# Designing a minibinder for a Campylobacter DUF6985 protein

Target, a DUF6985 domain-containing protein from Campylobacter (possibly one domain of it): MLKTINDSVFGEISYKHSWFKEDEVVFFGKLQKVKIKIKAFKGEEILQSQRDNYKIFKWFIQQNLSEIYKNLQEYCEKFYETNEKIEQILELTSIYFARDGSWGMLFESKYDVENGLAILFNNDSMIVNSQDVLL

Starting binder, 68 residues: QKLSEKKKKEFEELGKEAEQKAEAFLNGEISEEEFVDFFDKIATKFLYHEEELDGIFDFLEEAYDESQ

Modelled complex:
């Protein structure tokens, strides 16, 4: 049985290597099931910065949708050498809340099944790369 | 998911490194801060492969628990 707590902001979350729960987010014009991942080592407290990012992440995604699509599309065109639309390439799977104040969206990629793709947000910056490089 | 030979080798090297770090930590050769920093680094870098590396992460977490 996984350890489970009720966080004041995240609600009920379970622990396996990090805190996690299921959530939903609108992306690519559809309601997507995602795993919320909250980085913490055993015994570490969840940080207020992680909670603050969670409170606004759905709003942030919707407010910045064009910029997010643009950054993902530019990466795919440059590194996958394709003009396919990103909704045909990427599947959103997770939202990750790091301890340094950054957070991001994690994708499976049909052109990089082994490493996936991520877009990380830190204040107003957006950085895209494969997950093994970026994280 | 099917892993390339390069990635399989990388995870084998990681397993050896994890064993060395856990031994050093439990022997007092590296600090708790150093051990936690190591684990945090690899768990973040290989987040996409968390399920494939479950055994390595469990091993490191057990070493931490033993020290407490």
């Amino acid at each position: 049985m996984l350890k489970t707590i009720n966080d004041s902001v995240f609600g009920e979350i379970s622990y396996k290597h990090s805190w996690f729960k299921e959530d939903e987010v609108v992306f690519f014009g559809k309601l997507q099931k995602v795993k919320i991942k909250i980085k913490a080592f055993k015994g570490e407290e969840i940080l207020q910065s992680q909670r603050d990012n969670y409170k606004i992440f759905k709003w942030f995604i919707q407010q910045n949708l064009s910029e997010i699509y643009k950054n993902l599309q530019e990466y795919c065109e440059k590194f996958y050498e394709t003009n396919e639309k990103i909704e045909q390439i990427l599947e959103l799977t997770s939202i990750y809340f790091a301890r340094d104040g950054s957070w991001g969206m994690l994708f499976e990629s049909k052109y990089d099944v082994e490493n996936g793709l991520a877009i990380l947000f830190n204040n107003d910056s957006m950085i895209v790369n494969s997950q093994d490089v970026l994280l | 998911q099917k892993l390339s030979e390069k990635k399989k080798k990388e995870f084998e090297e990681l397993g050896k490194e994890a064993e060395q770090k856990a031994e050093a930590f439990l022997n007092g050769e590296i600090s708790e801060e150093e051990f936690v920093d190591f684990f945090d680094k690899i768990a973040t870098k290989f987040l996409y492969h968390e399920e494939e590396l479950d055994g390595i992460f469990d091993f490191l977490e057990e070493a931490y628990d033993e020290s407490q």

The target site includes strands carrying Lys16, Lys37, Tyr96 and Glu108, loops around His17, Phe41 and Val113 to Gly116, and the helical residues Gln131 and Asp132. The binder meets it mainly with its second and third helices. All structures and binding effects here are computed predictions, not measurements.

Each step makes substitutions in the working design, the best binder so far, and is judged against it.

## Step 1

Lys2 to Asn, Glu61 to Asn and Tyr64 to Phe come together. Lys2 grazes target Glu114, Glu61 hydrogen-bonds to target His17 and lies against Lys42, and Tyr64 rests on target Phe41.

The predicted effect is strongly negative, with no reliable binding mode. The shorter Asn61 may fall short of His17, though its share is unknown.

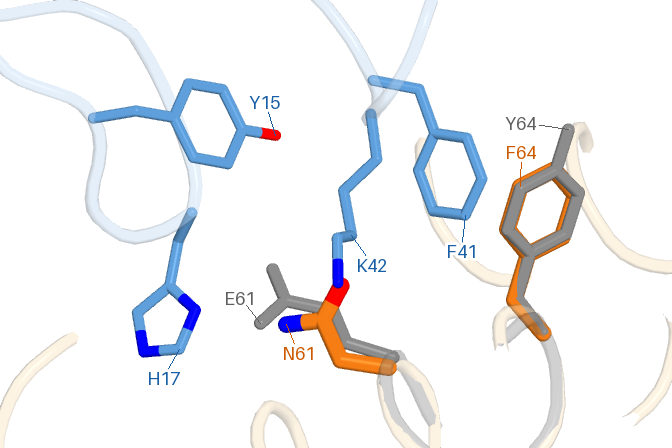
Glu61 to Asn and Tyr64 to Phe, overlaid on the earlier pose near target His17, Phe41 and Lys42, with old side chains gray, new ones orange and target residues blue. Throughout, dashed lines are the polar contacts of just the one model drawn; the text follows the consensus of the predictions, so the two can differ.

## Step 2

Asp40 to Glu accompanies Tyr64 to Phe. Asp40 forms a salt bridge with target Lys39, close to the like-charged Glu44.

The predicted effect is about neutral, so the working design stays. Glu40 trades target Lys39 for Arg99 and touches Phe41, as does Phe64. The tyrosine hydroxyl seems dispensable, pointing to the other substitutions in step 1.

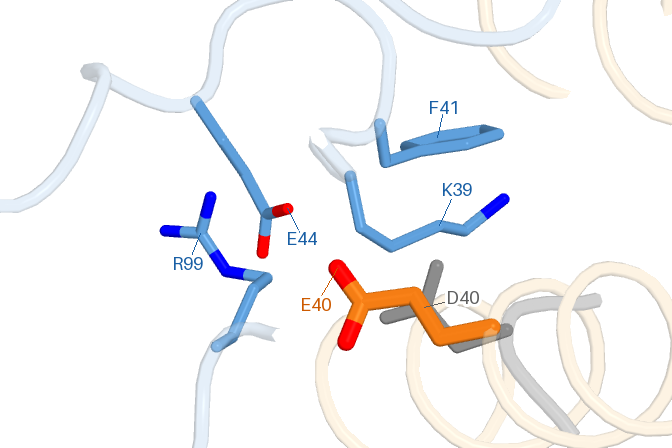
Asp40 to Glu with target Lys39, Phe41, Glu44 and Arg99.

## Step 3

Val36 to Leu and Lys45 to Leu join Tyr48 to Pro. Val36 touches target Phe41, and Lys45 skims target Gln131, Asp132 and Leu135. Tyr48 lies against target Glu108, Gln131 and the Glu114 loop, hydrogen-bonding to the Val113 backbone.

No dependable pose emerges, and the predicted effect is strongly negative. Proline cannot supply that hydrogen bond and may distort the helix.

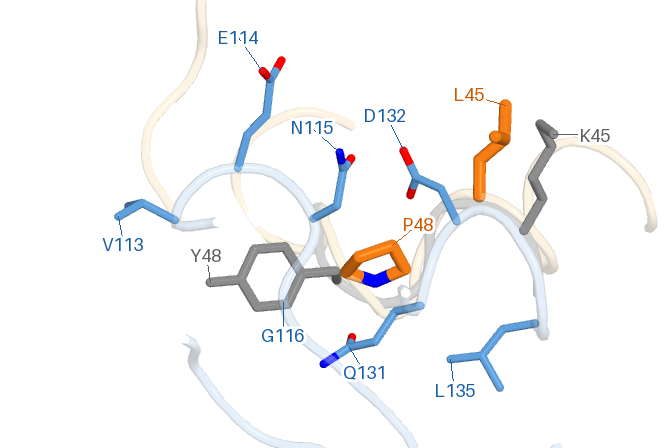
Tyr48 to Pro and Lys45 to Leu by target Val113 to Gly116, Gln131 and Asp132.

## Step 4

Here the substitutions are Lys45 to Phe, Leu47 to Lys and Glu50 to Arg. Leu47 nestles among target Lys37, Tyr96, Leu106 and Leu135, while Glu50 pairs with that same Lys37.

The predicted effect is sharply negative, leaving the placement uncertain. Putting positive charges beside the target lysine, one in a largely hydrophobic patch, is a plausible cause.

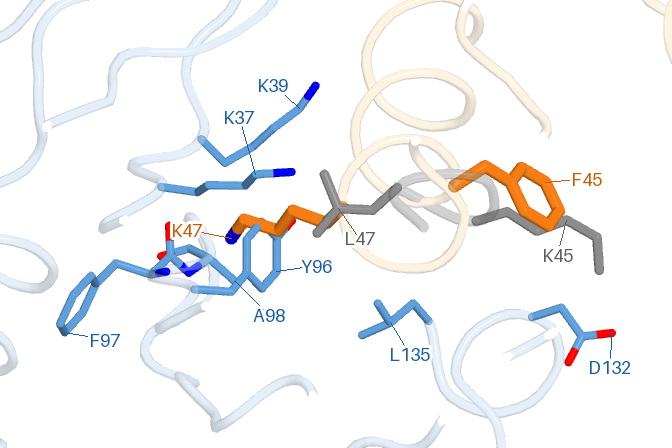
Leu47 to Lys and Lys45 to Phe, overlaid on the earlier pose near target Lys37, Tyr96 and Leu135.

## Step 5

Lys45 to Tyr, Asp54 to Phe and Tyr64 to Asn are combined. Asp54 makes a salt bridge to target Lys16 and a hydrogen bond to His17.

A large negative effect is predicted, without a trustworthy complex. Phenylalanine can make neither of those bonds, which may contribute.

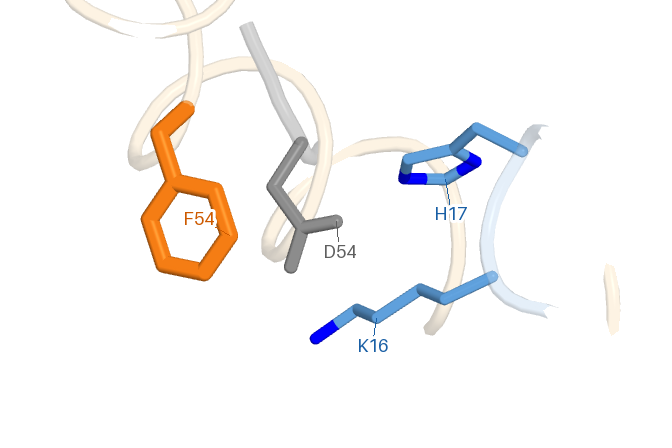
Asp54 to Phe, overlaid on the earlier pose beside target Lys16 and His17.

## Step 6

Tyr48 to Lys, Glu50 to Ala and Glu61 to Gly alter residues that contact the target's Glu114 loop, Lys37 and His17, respectively.

The predicted effect is heavily negative, and the binder finds no convincing position. Removing acids that face a basic stretch of the target probably hurts, and glycine may weaken the third helix.

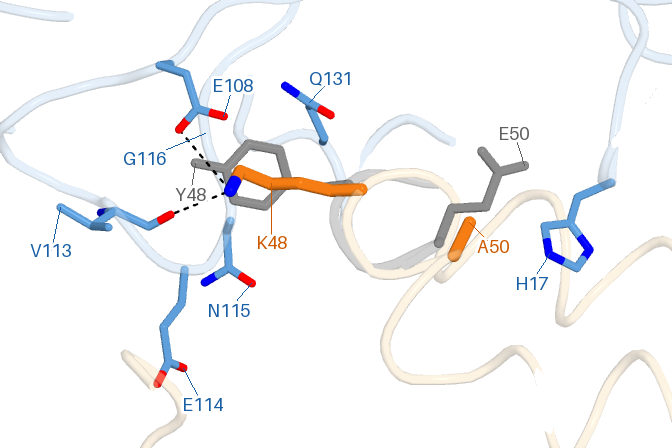
Tyr48 to Lys and Glu50 to Ala with target His17, Glu108 and Val113 to Gly116.

## Step 7

Lys45 to Leu is paired with Glu61 to His, changing a light contact near target Asp132 and the hydrogen-bonding partner of target His17.

Again the predicted effect is strongly negative, with no reliable pose. Both positions have changed in earlier setbacks, so either the lost acid or the new hydrophobic group could be responsible.

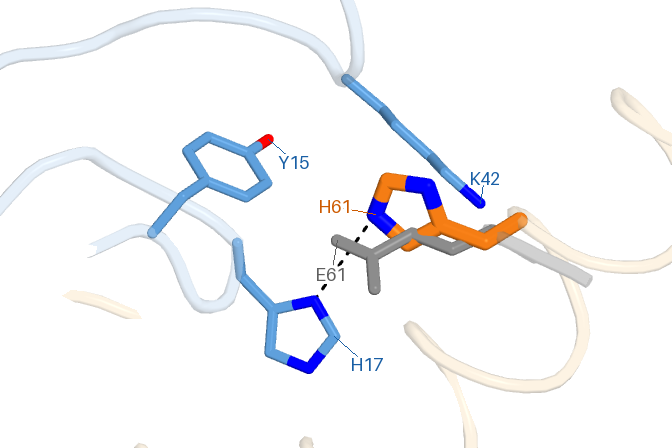
Glu61 to His near target Tyr15, His17 and Lys42.

## Step 8

This step makes Ser4 to Arg, Phe39 to Tyr and Tyr48 to His. Ser4 hydrogen-bonds to target Glu114, Phe39 leans on target Phe41, and Tyr48 spans the Glu114 loop.

The predicted effect is strongly negative. Arg4 gains a salt bridge to target Glu114, and Tyr39 keeps its packing. His48 bonds to target Gln131 and the Glu114 backbone but misses Glu108 and Val113, suggesting it is too short. Binder Gln1 and Lys7 also lose hydrogen bonds to that loop.

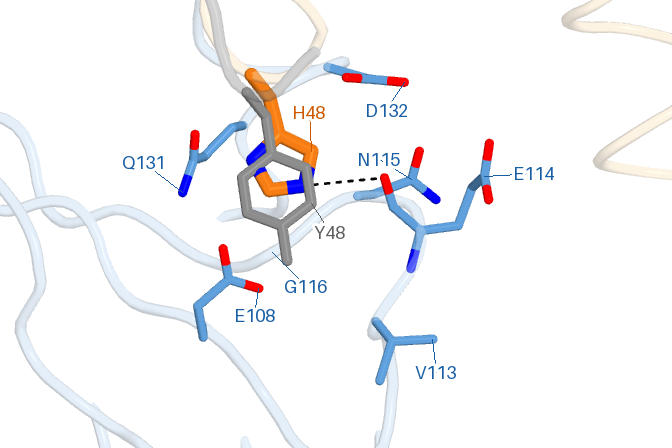
Tyr48 to His among target Glu108, Val113 to Gly116 and Gln131.

## Step 9

Phe39 to Tyr returns with Asp58 to Phe and Tyr64 to Thr. Phe39 and Tyr64 both touch target Phe41, and Asp58 only brushes target His17.

The modelled complex becomes unreliable, a large negative effect. Altered packing around Phe41 or a bulky ring near His17 might explain it.

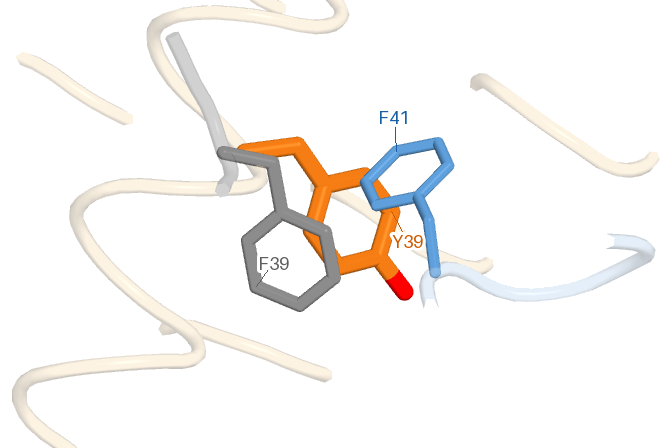
Phe39 to Tyr beside target Phe41.

## Step 10

Leu47 to Ile and Tyr48 to Arg change neighbors that sit on the target's Tyr96 patch and Glu114 loop, respectively.

The predicted effect is positive, and this becomes the working design. Ile47 retains most of the hydrophobic packing. Arg48 forms a salt bridge with target Glu108 and hydrogen-bonds to the Val113 and Glu114 backbones. Its long, positive side chain seems well matched to this acidic region, though isoleucine may also contribute.

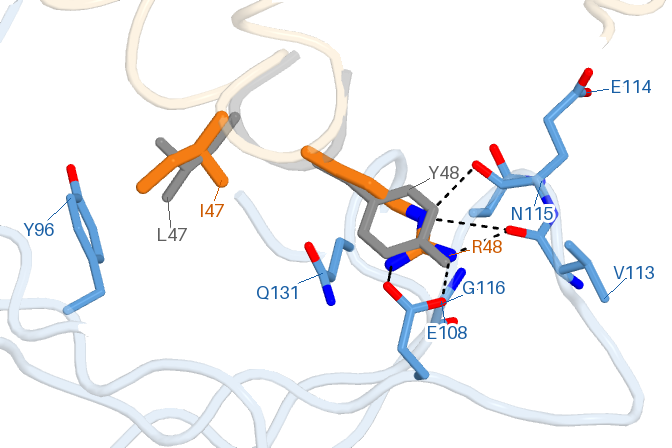
Tyr48 to Arg and Leu47 to Ile with target Tyr96, Glu108 and Val113 to Gly116.

## Step 11

Ala43 to Gln and Asp65 to Glu accompany a reversal, Arg48 to Tyr. Ala43 hardly reaches target Lys39, Asp65 pairs with target Lys42, and Arg48 with target Glu108.

This time the predicted effect is negative. Gln43 adds hydrogen bonds to target His17 and Lys39, and Glu65 keeps its salt bridge. Tyr48 lacks the bonds to target Glu108 and the Glu114 backbone, the likeliest cost.

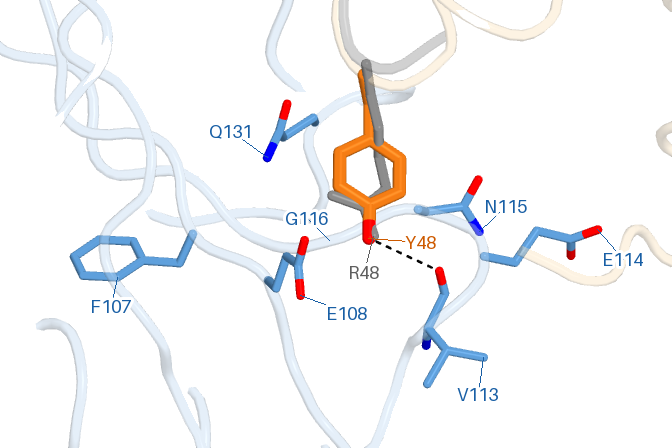
Arg48 to Tyr near target Glu108, Val113 to Gly116 and Gln131.

## Step 12

Phe39 to Arg and Tyr64 to Ser replace the rings touching target Phe41, while Arg48 to Lys changes the residue linking target Glu108 to the loop backbone.

The predicted effect is strongly negative. Lys48 keeps the salt bridge but loses the backbone hydrogen bonds, so charge alone may be insufficient. Packing on target Phe41 also largely disappears, including that of binder Val36.

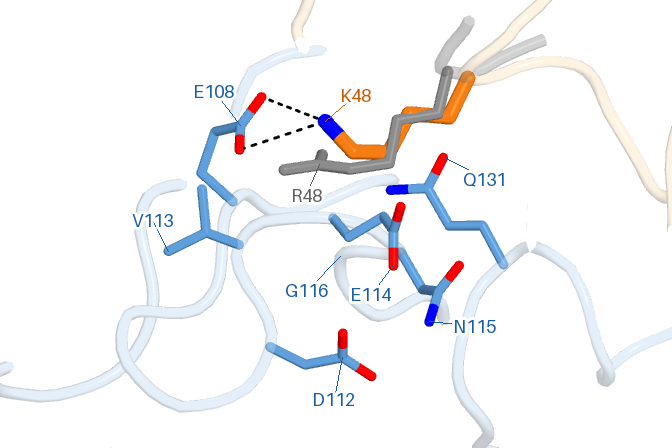
Arg48 to Lys with target Glu108, Asp112 to Gly116 and Gln131.

## Step 13

Thr44 to Asn, Phe57 to Leu and Tyr64 to Met are tried together. Thr44 hydrogen-bonds to target Tyr96 and touches Leu135, Phe57 lies on target His17, and Tyr64 on target Phe41.

A positive effect is predicted, and all three carry forward. Asn44 bonds to target Lys39, Leu57 stays on His17, and Met64 makes no lasting contact. Binder Asp40, Phe46 and Ile47 gain contacts with target Phe41, His17 and Lys37, respectively, so the second helix may be seated better.

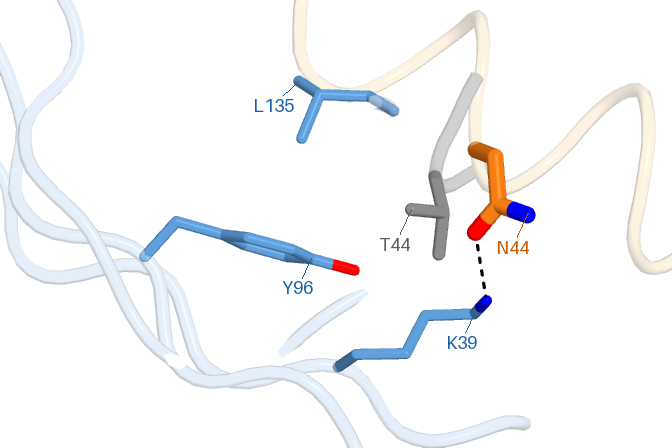
Thr44 to Asn near target Lys39, Tyr96 and Leu135.

## Step 14

Gln20 to Glu, Lys45 to Gln and Phe59 to Val affect residues with no persistent target contact in the working design.

The predicted effect is positive, making this the new working design. The replacements also stay clear of the target, so contacts do not explain the gain.

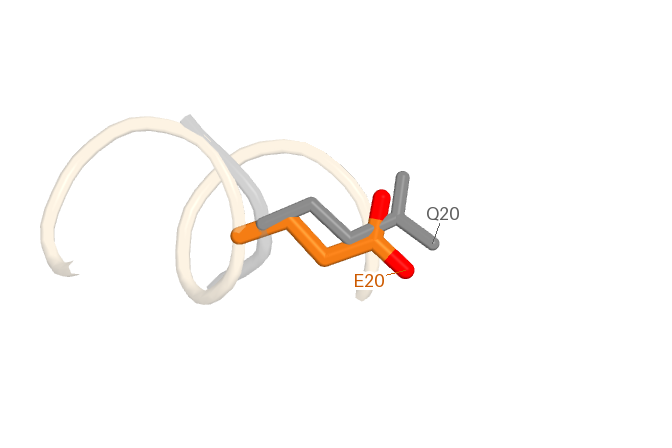
Gln20 to Glu, with no target residue close enough to draw.

## Step 15

Gln1 to Arg, Phe46 to Ile and Arg48 to Thr come next. Gln1 grazes target Val113, Phe46 rests on target His17, and Arg48 holds target Glu108 and the loop backbone.

The predicted effect is sharply negative. Arg1 gains bonds to the loop and Ile46 still touches His17, but Thr48 reaches only target Gln131. Binder Asp40 and Asn44 also release target Lys39. Losing Arg48's reach is probably a major cost.

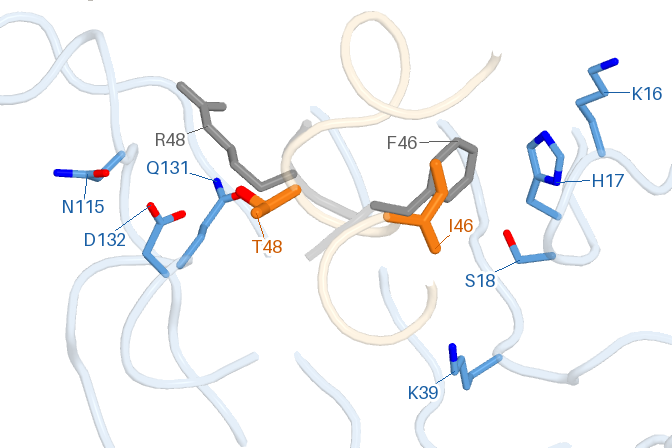
Arg48 to Thr and Phe46 to Ile near target His17, Lys39, Asn115 and Gln131.

## Step 16

His49 to Lys, Asp54 to Tyr and Glu61 to Ser are combined. His49 hydrogen-bonds to target Asp132, both acids bond to target His17, and Asp54 also pairs with target Lys16.

With no credible pose remaining, the predicted effect is strongly negative. As in earlier steps, stripping acids from around His17 is a likely cause.

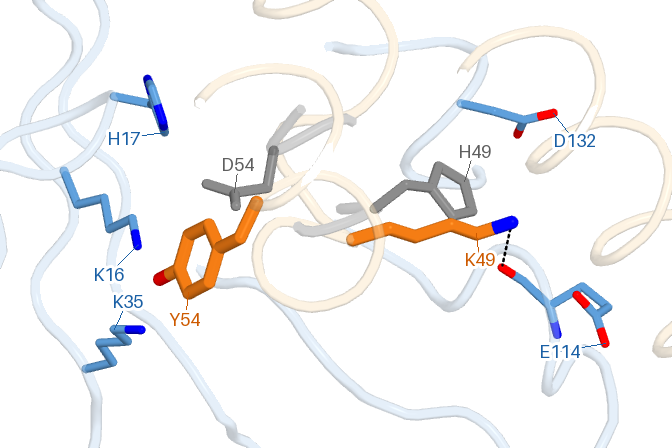
Asp54 to Tyr and His49 to Lys with target Lys16, His17 and Asp132.

## What this target wants

The best design comes from step 14 and keeps the substitutions of steps 10 and 13. It has a confidently modelled interface and is predicted to be far better than the start.

Final binder: QKLSEKKKKEFEELGKEAEEKAEAFLNGEISEEEFVDFFDKIANQFIRHEEELDGILDVLEEAMDESQ

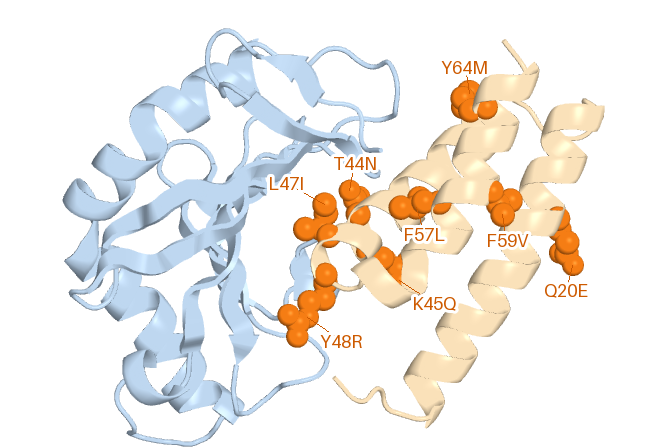
The final complex, with the target pale blue, the binder pale orange and side chains that differ from the start as orange spheres.

Substitutions always came in groups, so single-position preferences are inferences. The predictions favor arginine at binder position 48, where it reaches both target Glu108 and the Val113 and Glu114 backbones. Beside it, they favor a hydrophobic residue such as Ile47 on target Tyr96 and Leu135.

They also favor an acidic third helix: Glu50 for target Lys35 and Lys37, Asp54 for Lys16 and His17, Asp58 and Glu61 for His17, and an acid at 65 for Lys42. Binder Val36 and Phe39 cover target Phe41, Phe46 and Leu57 pack against His17, and Asp40 and Asn44 engage Lys39. Position 64 need not be aromatic.

The predictions argue against short side chains or lysine at 48, positive charge at 47 and 50, large hydrophobic groups at 45, and replacing Phe39, Asp54 or Glu61.